The target is a B3 domain-containing protein from Corchorus olitorius: MPENFRKCIEELGGIDINLVMHKVIYDTDLSKTHSRLSMTIKKFLNKFFSDDEERKFMRDKESKEVKLVEPCLRVSKVNMTSWLIGGSDAFVFNNQWNQIVVNNPDTLKTMAIFQIWSFWVPRQLEKPDLGFALIKVGDVPDKESDVKS

The starting binder is a 78-residue minibinder: MSEIRRLLRELLRAARAGDEERVEAIKKELVRILREATGVPEATLYIILQAAENIQDEDQFEEFNNALIRRVERARNQ

The two are predicted to dock like this:
């Protein structure tokens, strides 16, 4: 994890920082009509929910507001919920996702590869807040000019 | 080129089936082919292929495959 992202998470009071997945950005992740980032659960490297919490979240069709450290280091909030996409359970960032794309035009491009990290922010006498960081780590094409499609 | 596409298809089938041994075998073969074709470091290729396991439908597969093939073609033209 780059030092600037680590510092940002720690300034938010974030603990239990874990790499969740590597995510390729597809056209549907940037589509204004789809308005979501998809994260296929069975491909998580590390889970942020226990098995019971995950099952309950999906069963109850919950929507949870989470903190997001954007690629540009802006701190924002997005909603997370669960969808069934292509026969696989996924968490999605929805609501506000189009604004995140607008905020990060140089990094959130088709075929960019991101690491998604999770963290928890303890709160006094309340359930901890869940947070994520989106960190660009590469591209599938070898040059930025190849990402236009 | 057709070998890369075929192995990507097999990678996705193995990943969806939960066949972790086959997934790792296919990744290793893809890394060997792609390193030879492009000179990209193995660590970078494993990141790319780890991300490929999250392909959810045919449109995403075509986007990923096309981007990967362009990378190979550029390396051949250098």

The site spans the target's strand residues H22, V24, M111 and I113, a polar patch around S38 and T40, the side chains of Y26 and K43, and a stretch near the C-terminus around V140 and P141. The binder meets it mainly with helices 3 and 4 and the loop between them.

None of these binders has been made or assayed; all structures and binding effects are predictions. Each design is compared with the reference, the best so far, initially the starting binder.

## Design 1

In R16->A + A67->R, the binder's R16 only grazes target K42, while A67 rests against M111, V140 and P141. Predicted affinity is lower, and no reliable pose emerges. Arginine may be too large for this nonpolar spot, though either replacement could be responsible.

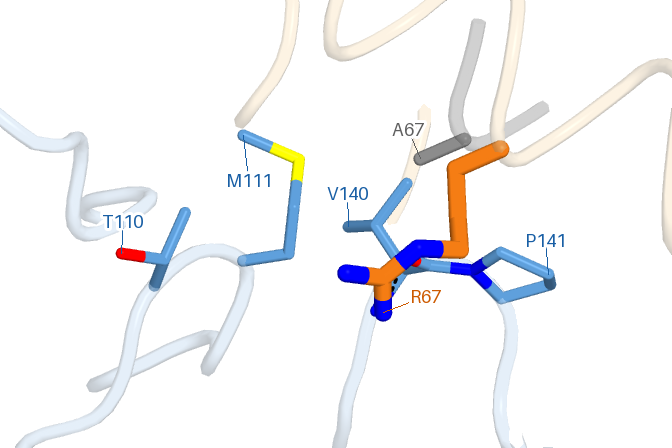
A67->R near target M111, V140 and P141, with the old side chain gray, the new one orange and target residues blue. Here and below, any dashes link polar atoms that lie close in one sampled model; some don't hold up in repeat predictions, and the text doesn't count them.

## Design 2

R74->I replaces a helix 4 arginine lying against target D142. The result is a predicted loss, with the binder's placement uncertain. Removing a positive charge beside an acidic stretch may be the cost in this background.

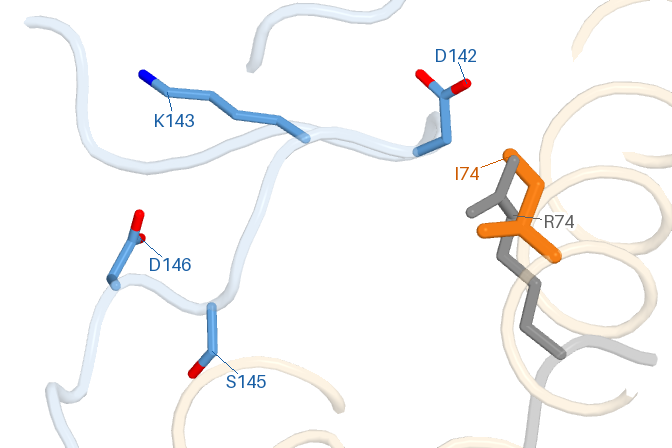
R74->I near target D142, K143 and D146.

## Design 3

Q56->Y + L68->V alters a loop glutamine that hydrogen-bonds to target S38 and T40 and touches I85, along with a leucine that brushes V140. Predicted affinity falls, and the pose is unresolved. A bulky ring may fit the polar patch poorly, or valine may be too short.

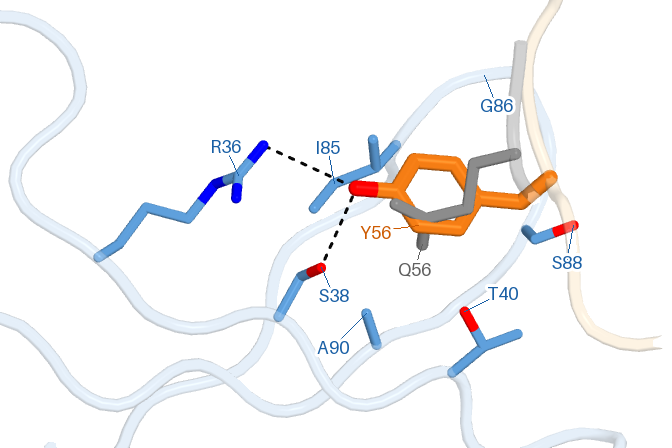
Q56->Y near target S38, T40 and I85.

## Design 4

Q60->L + R70->K changes a glutamine packed against target Y26 and an arginine with no lasting target contact. This brings a predicted loss and no dependable model of the complex. Q60, the direct contact, is the likelier cause.

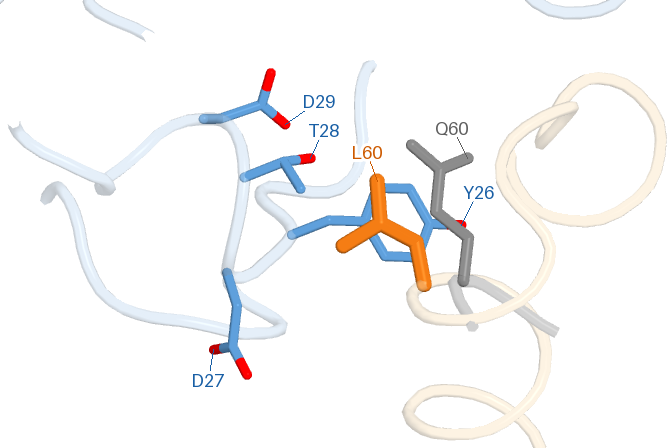
Q60->L, overlaid on the earlier pose, near target Y26 and D27.

## Design 5

A15->R + A51->Y enlarges two binder alanines: A15 hydrogen-bonds through its backbone to target K43, and A51 sits against H22. Predicted affinity is lower. The pose is uncertain, but crowding is plausible where such small residues approach the target.

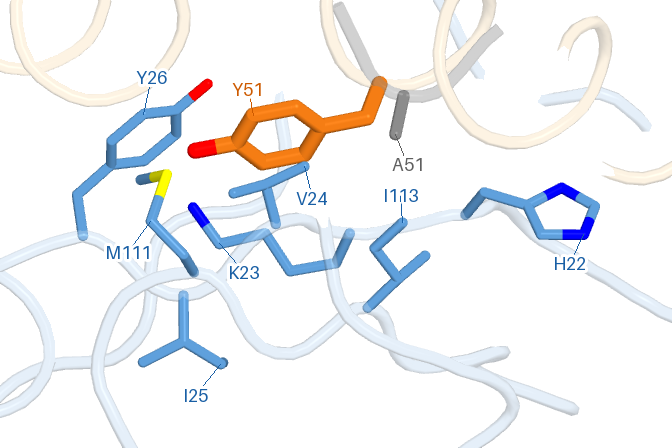
A51->Y, overlaid on the earlier pose, near target H22, V24 and I113.

## Design 6

Q56->E + L68->I revisits the glutamine at target S38, T40 and I85 and the leucine near V140. Predicted affinity is higher, and this becomes the reference.

E56 keeps its contacts with S38 and I85 and forms a salt bridge with target R36, while I68 packs against V140. Binder R71 shifts from D139 and D142 toward P141. Charge pairing and closer nonpolar packing may both contribute.

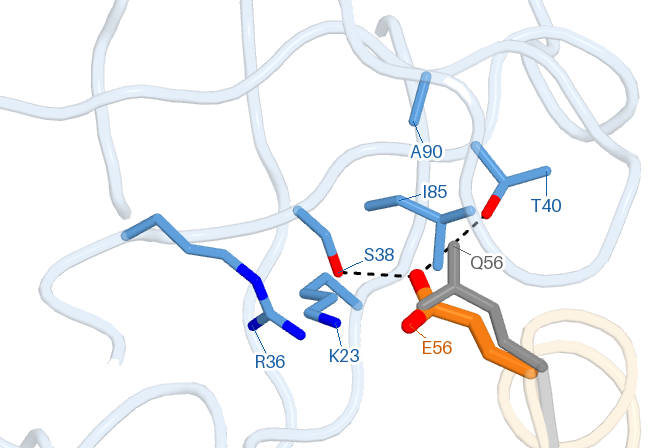
Q56->E near target R36, S38, T40 and I85.

## Design 7

E63->R reverses the charge of a residue that touches target Y26 and hydrogen-bonds to the backbone of D27, close to that aspartate's own negative charge. The predicted loss is large, and the binder has no clear placement. Charge alone would suggest the opposite; the backbone bond may matter more in this background.

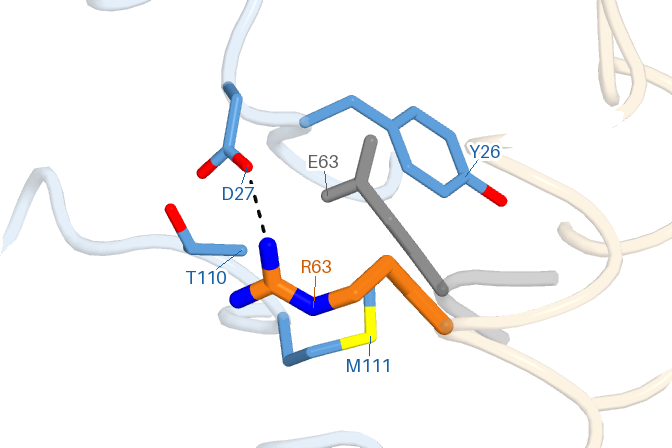
E63->R near target Y26, D27 and M111.

## Design 8

R71->A + R74->I removes two helix 4 arginines, R71 against target P141 and R74 now only skimming P141 and D146. A predicted gain makes this the reference.

A71 still meets P141, I74 lies along K143, E144 and V147, and binder R70 forms a salt bridge with D142. Since R74->I alone was unfavorable in design 2, its value apparently depends on context, perhaps on the room opened at 71 or the replacements from design 6.

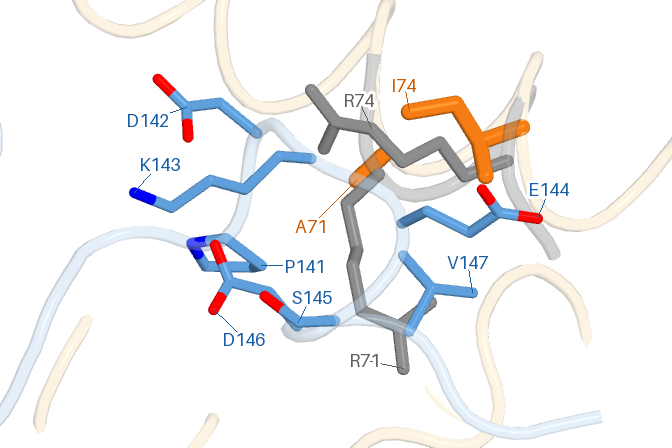
R71->A + R74->I along target P141 through V147.

## Design 9

E63->R + A67->S changes the glutamate beside target Y26 and D27 and the alanine against M111. Predicted affinity rises, and both replacements are kept.

R63 packs against T110 and M111, while S67 makes only glancing contacts. Binder I68 also reaches P141, and A75 reaches V147. The contrast with design 7 could come from the serine or from the remodelled end of helix 4.

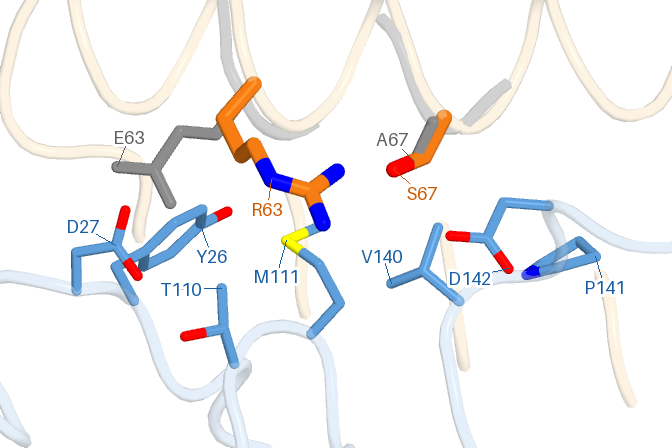
E63->R + A67->S near target Y26, T110, M111 and V140.

## Design 10

I48->V + N65->Y trims a helix 3 residue that contacts target I113 and P141 and enlarges one with no persistent target contact. The pair gives a predicted gain and is carried forward.

V48 retains both partners, and Y65 stays off the target. Binder I47 moves from H22 to I113, Q50 from L45 to H22, and R63 touches Y26, while E56 loses its salt bridge. Helix 3 may settle better, but neither replacement can be credited alone.

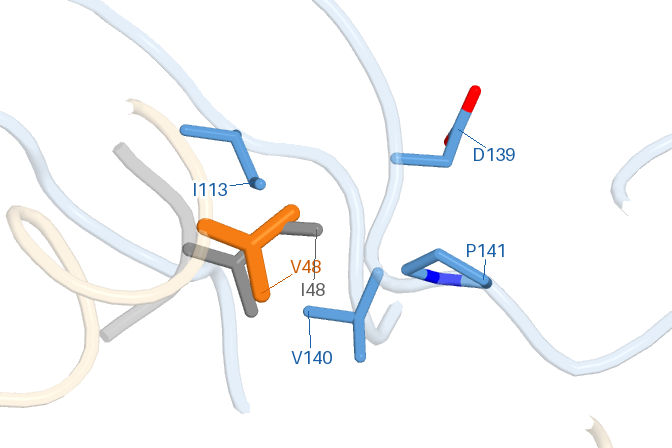
I48->V near target I113 and P141.

## Design 11

In I47->L + E56->K, the isoleucine contacts target I113 and the glutamate hydrogen-bonds to S38. Predicted affinity is much lower, with no trustworthy pose. Lysine may be repelled by target K23 and R36, although leucine's different branching could also disturb packing.

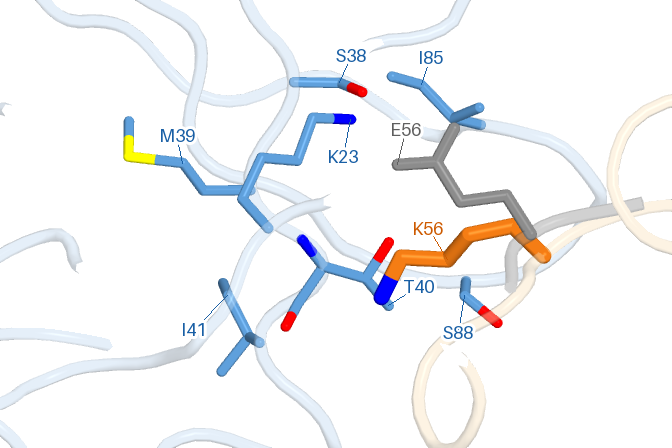
E56->K, overlaid on the earlier pose, near target K23, S38 and T40.

## Design 12

E53->I replaces a helix 3 glutamate that began in a salt bridge with target K43 but now hardly reaches it. Predicted affinity is higher, giving a new reference.

I53 packs against K43 and makes a backbone hydrogen bond with it, and E56 regains contact with I85. Lysine has a long hydrocarbon stem, which probably gains more from a nonpolar neighbor than from a poorly placed acid.

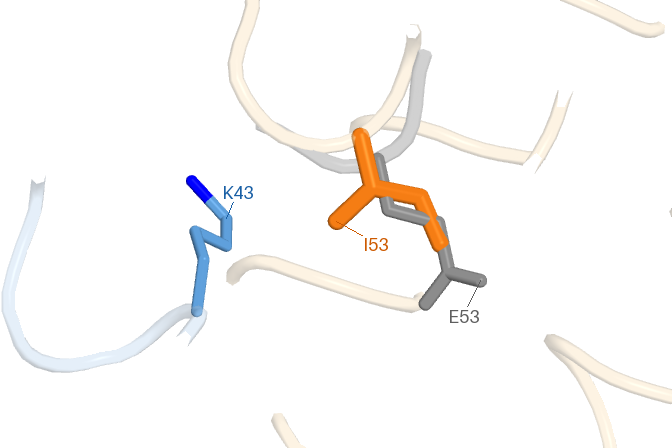
E53->I beside target K43.

## Design 13

S67->A restores alanine where serine lightly touches target M111, V140, P141 and D142. Predicted affinity is essentially unchanged, and the reference keeps serine.

Alanine makes the same faint contacts, though binder F64 loses its packing with M111. The hydroxyl seems dispensable here, which weakens the case that it explains design 9.

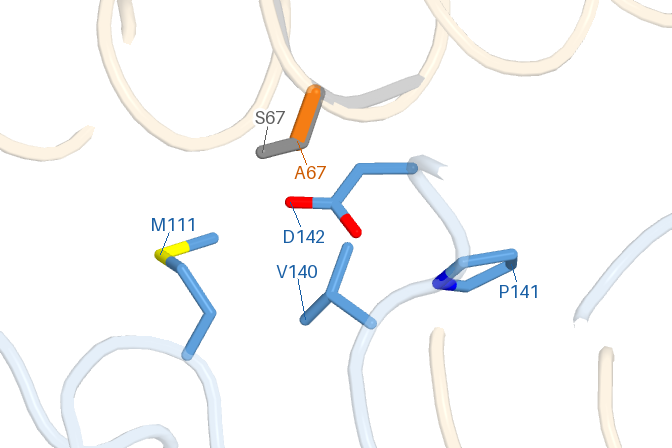
S67->A near target M111, V140, P141 and D142.

## Design 14

Q50->L + Q60->E changes two glutamines, packed against target H22 and Y26 respectively. The outcome is a large predicted loss. Both new residues keep those partners, so the contacts do not explain it.

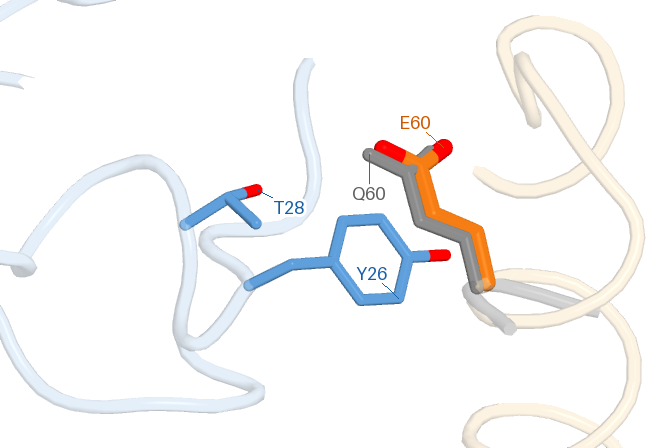
Q60->E near target Y26 and T28.

## Design 15

G39->D + Q60->M replaces a loop glycine that just reaches target K148 and the glutamine on Y26. Predicted affinity drops sharply, leaving the pose in doubt. The loop may need glycine's flexibility, or position 60 its amide.

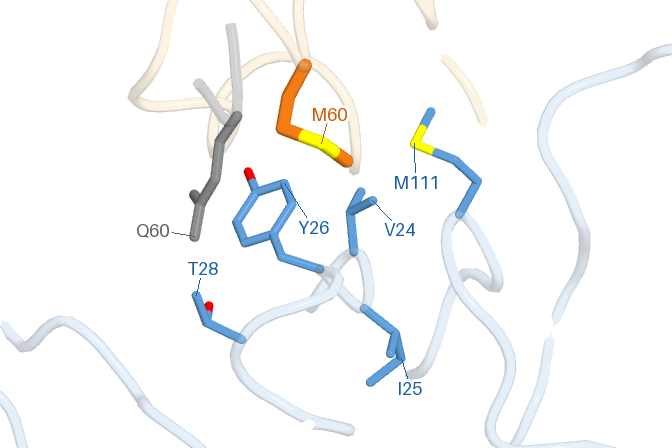
Q60->M near target V24, Y26 and M111.

## Design 16

Q60->E + I68->M alters the binder's contacts with target Y26 and V140. Predicted affinity is far lower, and no convincing complex forms. Methionine may pack less snugly than isoleucine, but the replacement shared with design 14 points toward position 60.

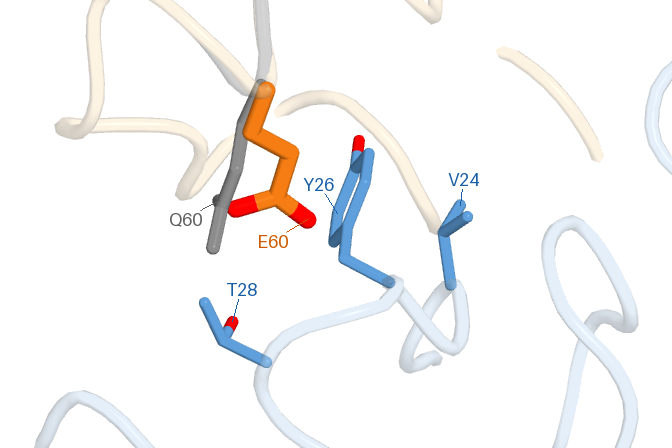
Q60->E, overlaid on the earlier pose, near target V24, Y26 and T28.

## Design 17

V48->F + A71->P changes the valine against target I113 and P141 and the alanine against P141. There is a large predicted loss and no settled pose. Phenylalanine may overfill the space, and proline, lacking a backbone NH, is likely to disrupt helix 4.

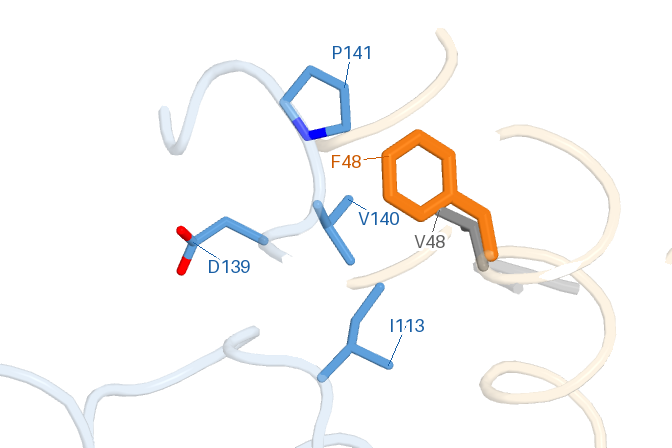
V48->F near target I113, V140 and P141.

## What the target asks of a binder

Design 12 is the best overall, with a confidently modelled interface and much higher predicted affinity than the start: MSEIRRLLRELLRAARAGDEERVEAIKKELVRILREATGVPEATLYIVLQAAINIEDEDQFERFYNSIIRAVEIARNQ

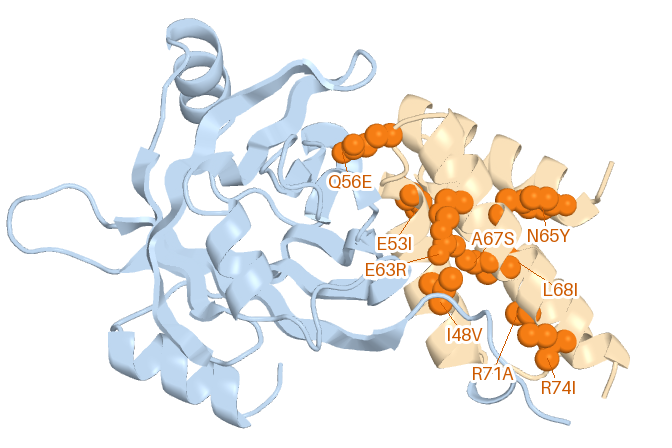
The final complex, with the target pale blue, the binder pale orange and side chains that differ from the start as orange spheres.

The predictions favor a closely fitted nonpolar center. Binder I47, V48 and A51 cover target I113, while F64, I68 and A71 meet M111, V140 and P141. Small side chains suit positions 51, 67 and 71, with alanine and serine about equal at 67. Isoleucine suits position 53, against target K43, and position 74, along K143 to V147.

Around this center, the models favor polar residues: N54 bonded to the target's H22 backbone, E56 at S38, R70 at D142 and Q60 on Y26. Every design replacing Q60 shows a predicted loss, though each also carries a second replacement. R63 and I74 are favored only in the company of other changes.

The predictions argue against bulky residues at 48, 51 and 67, tyrosine or lysine at 56, and proline within helix 4, with the caution that each of these was examined only as part of a pair.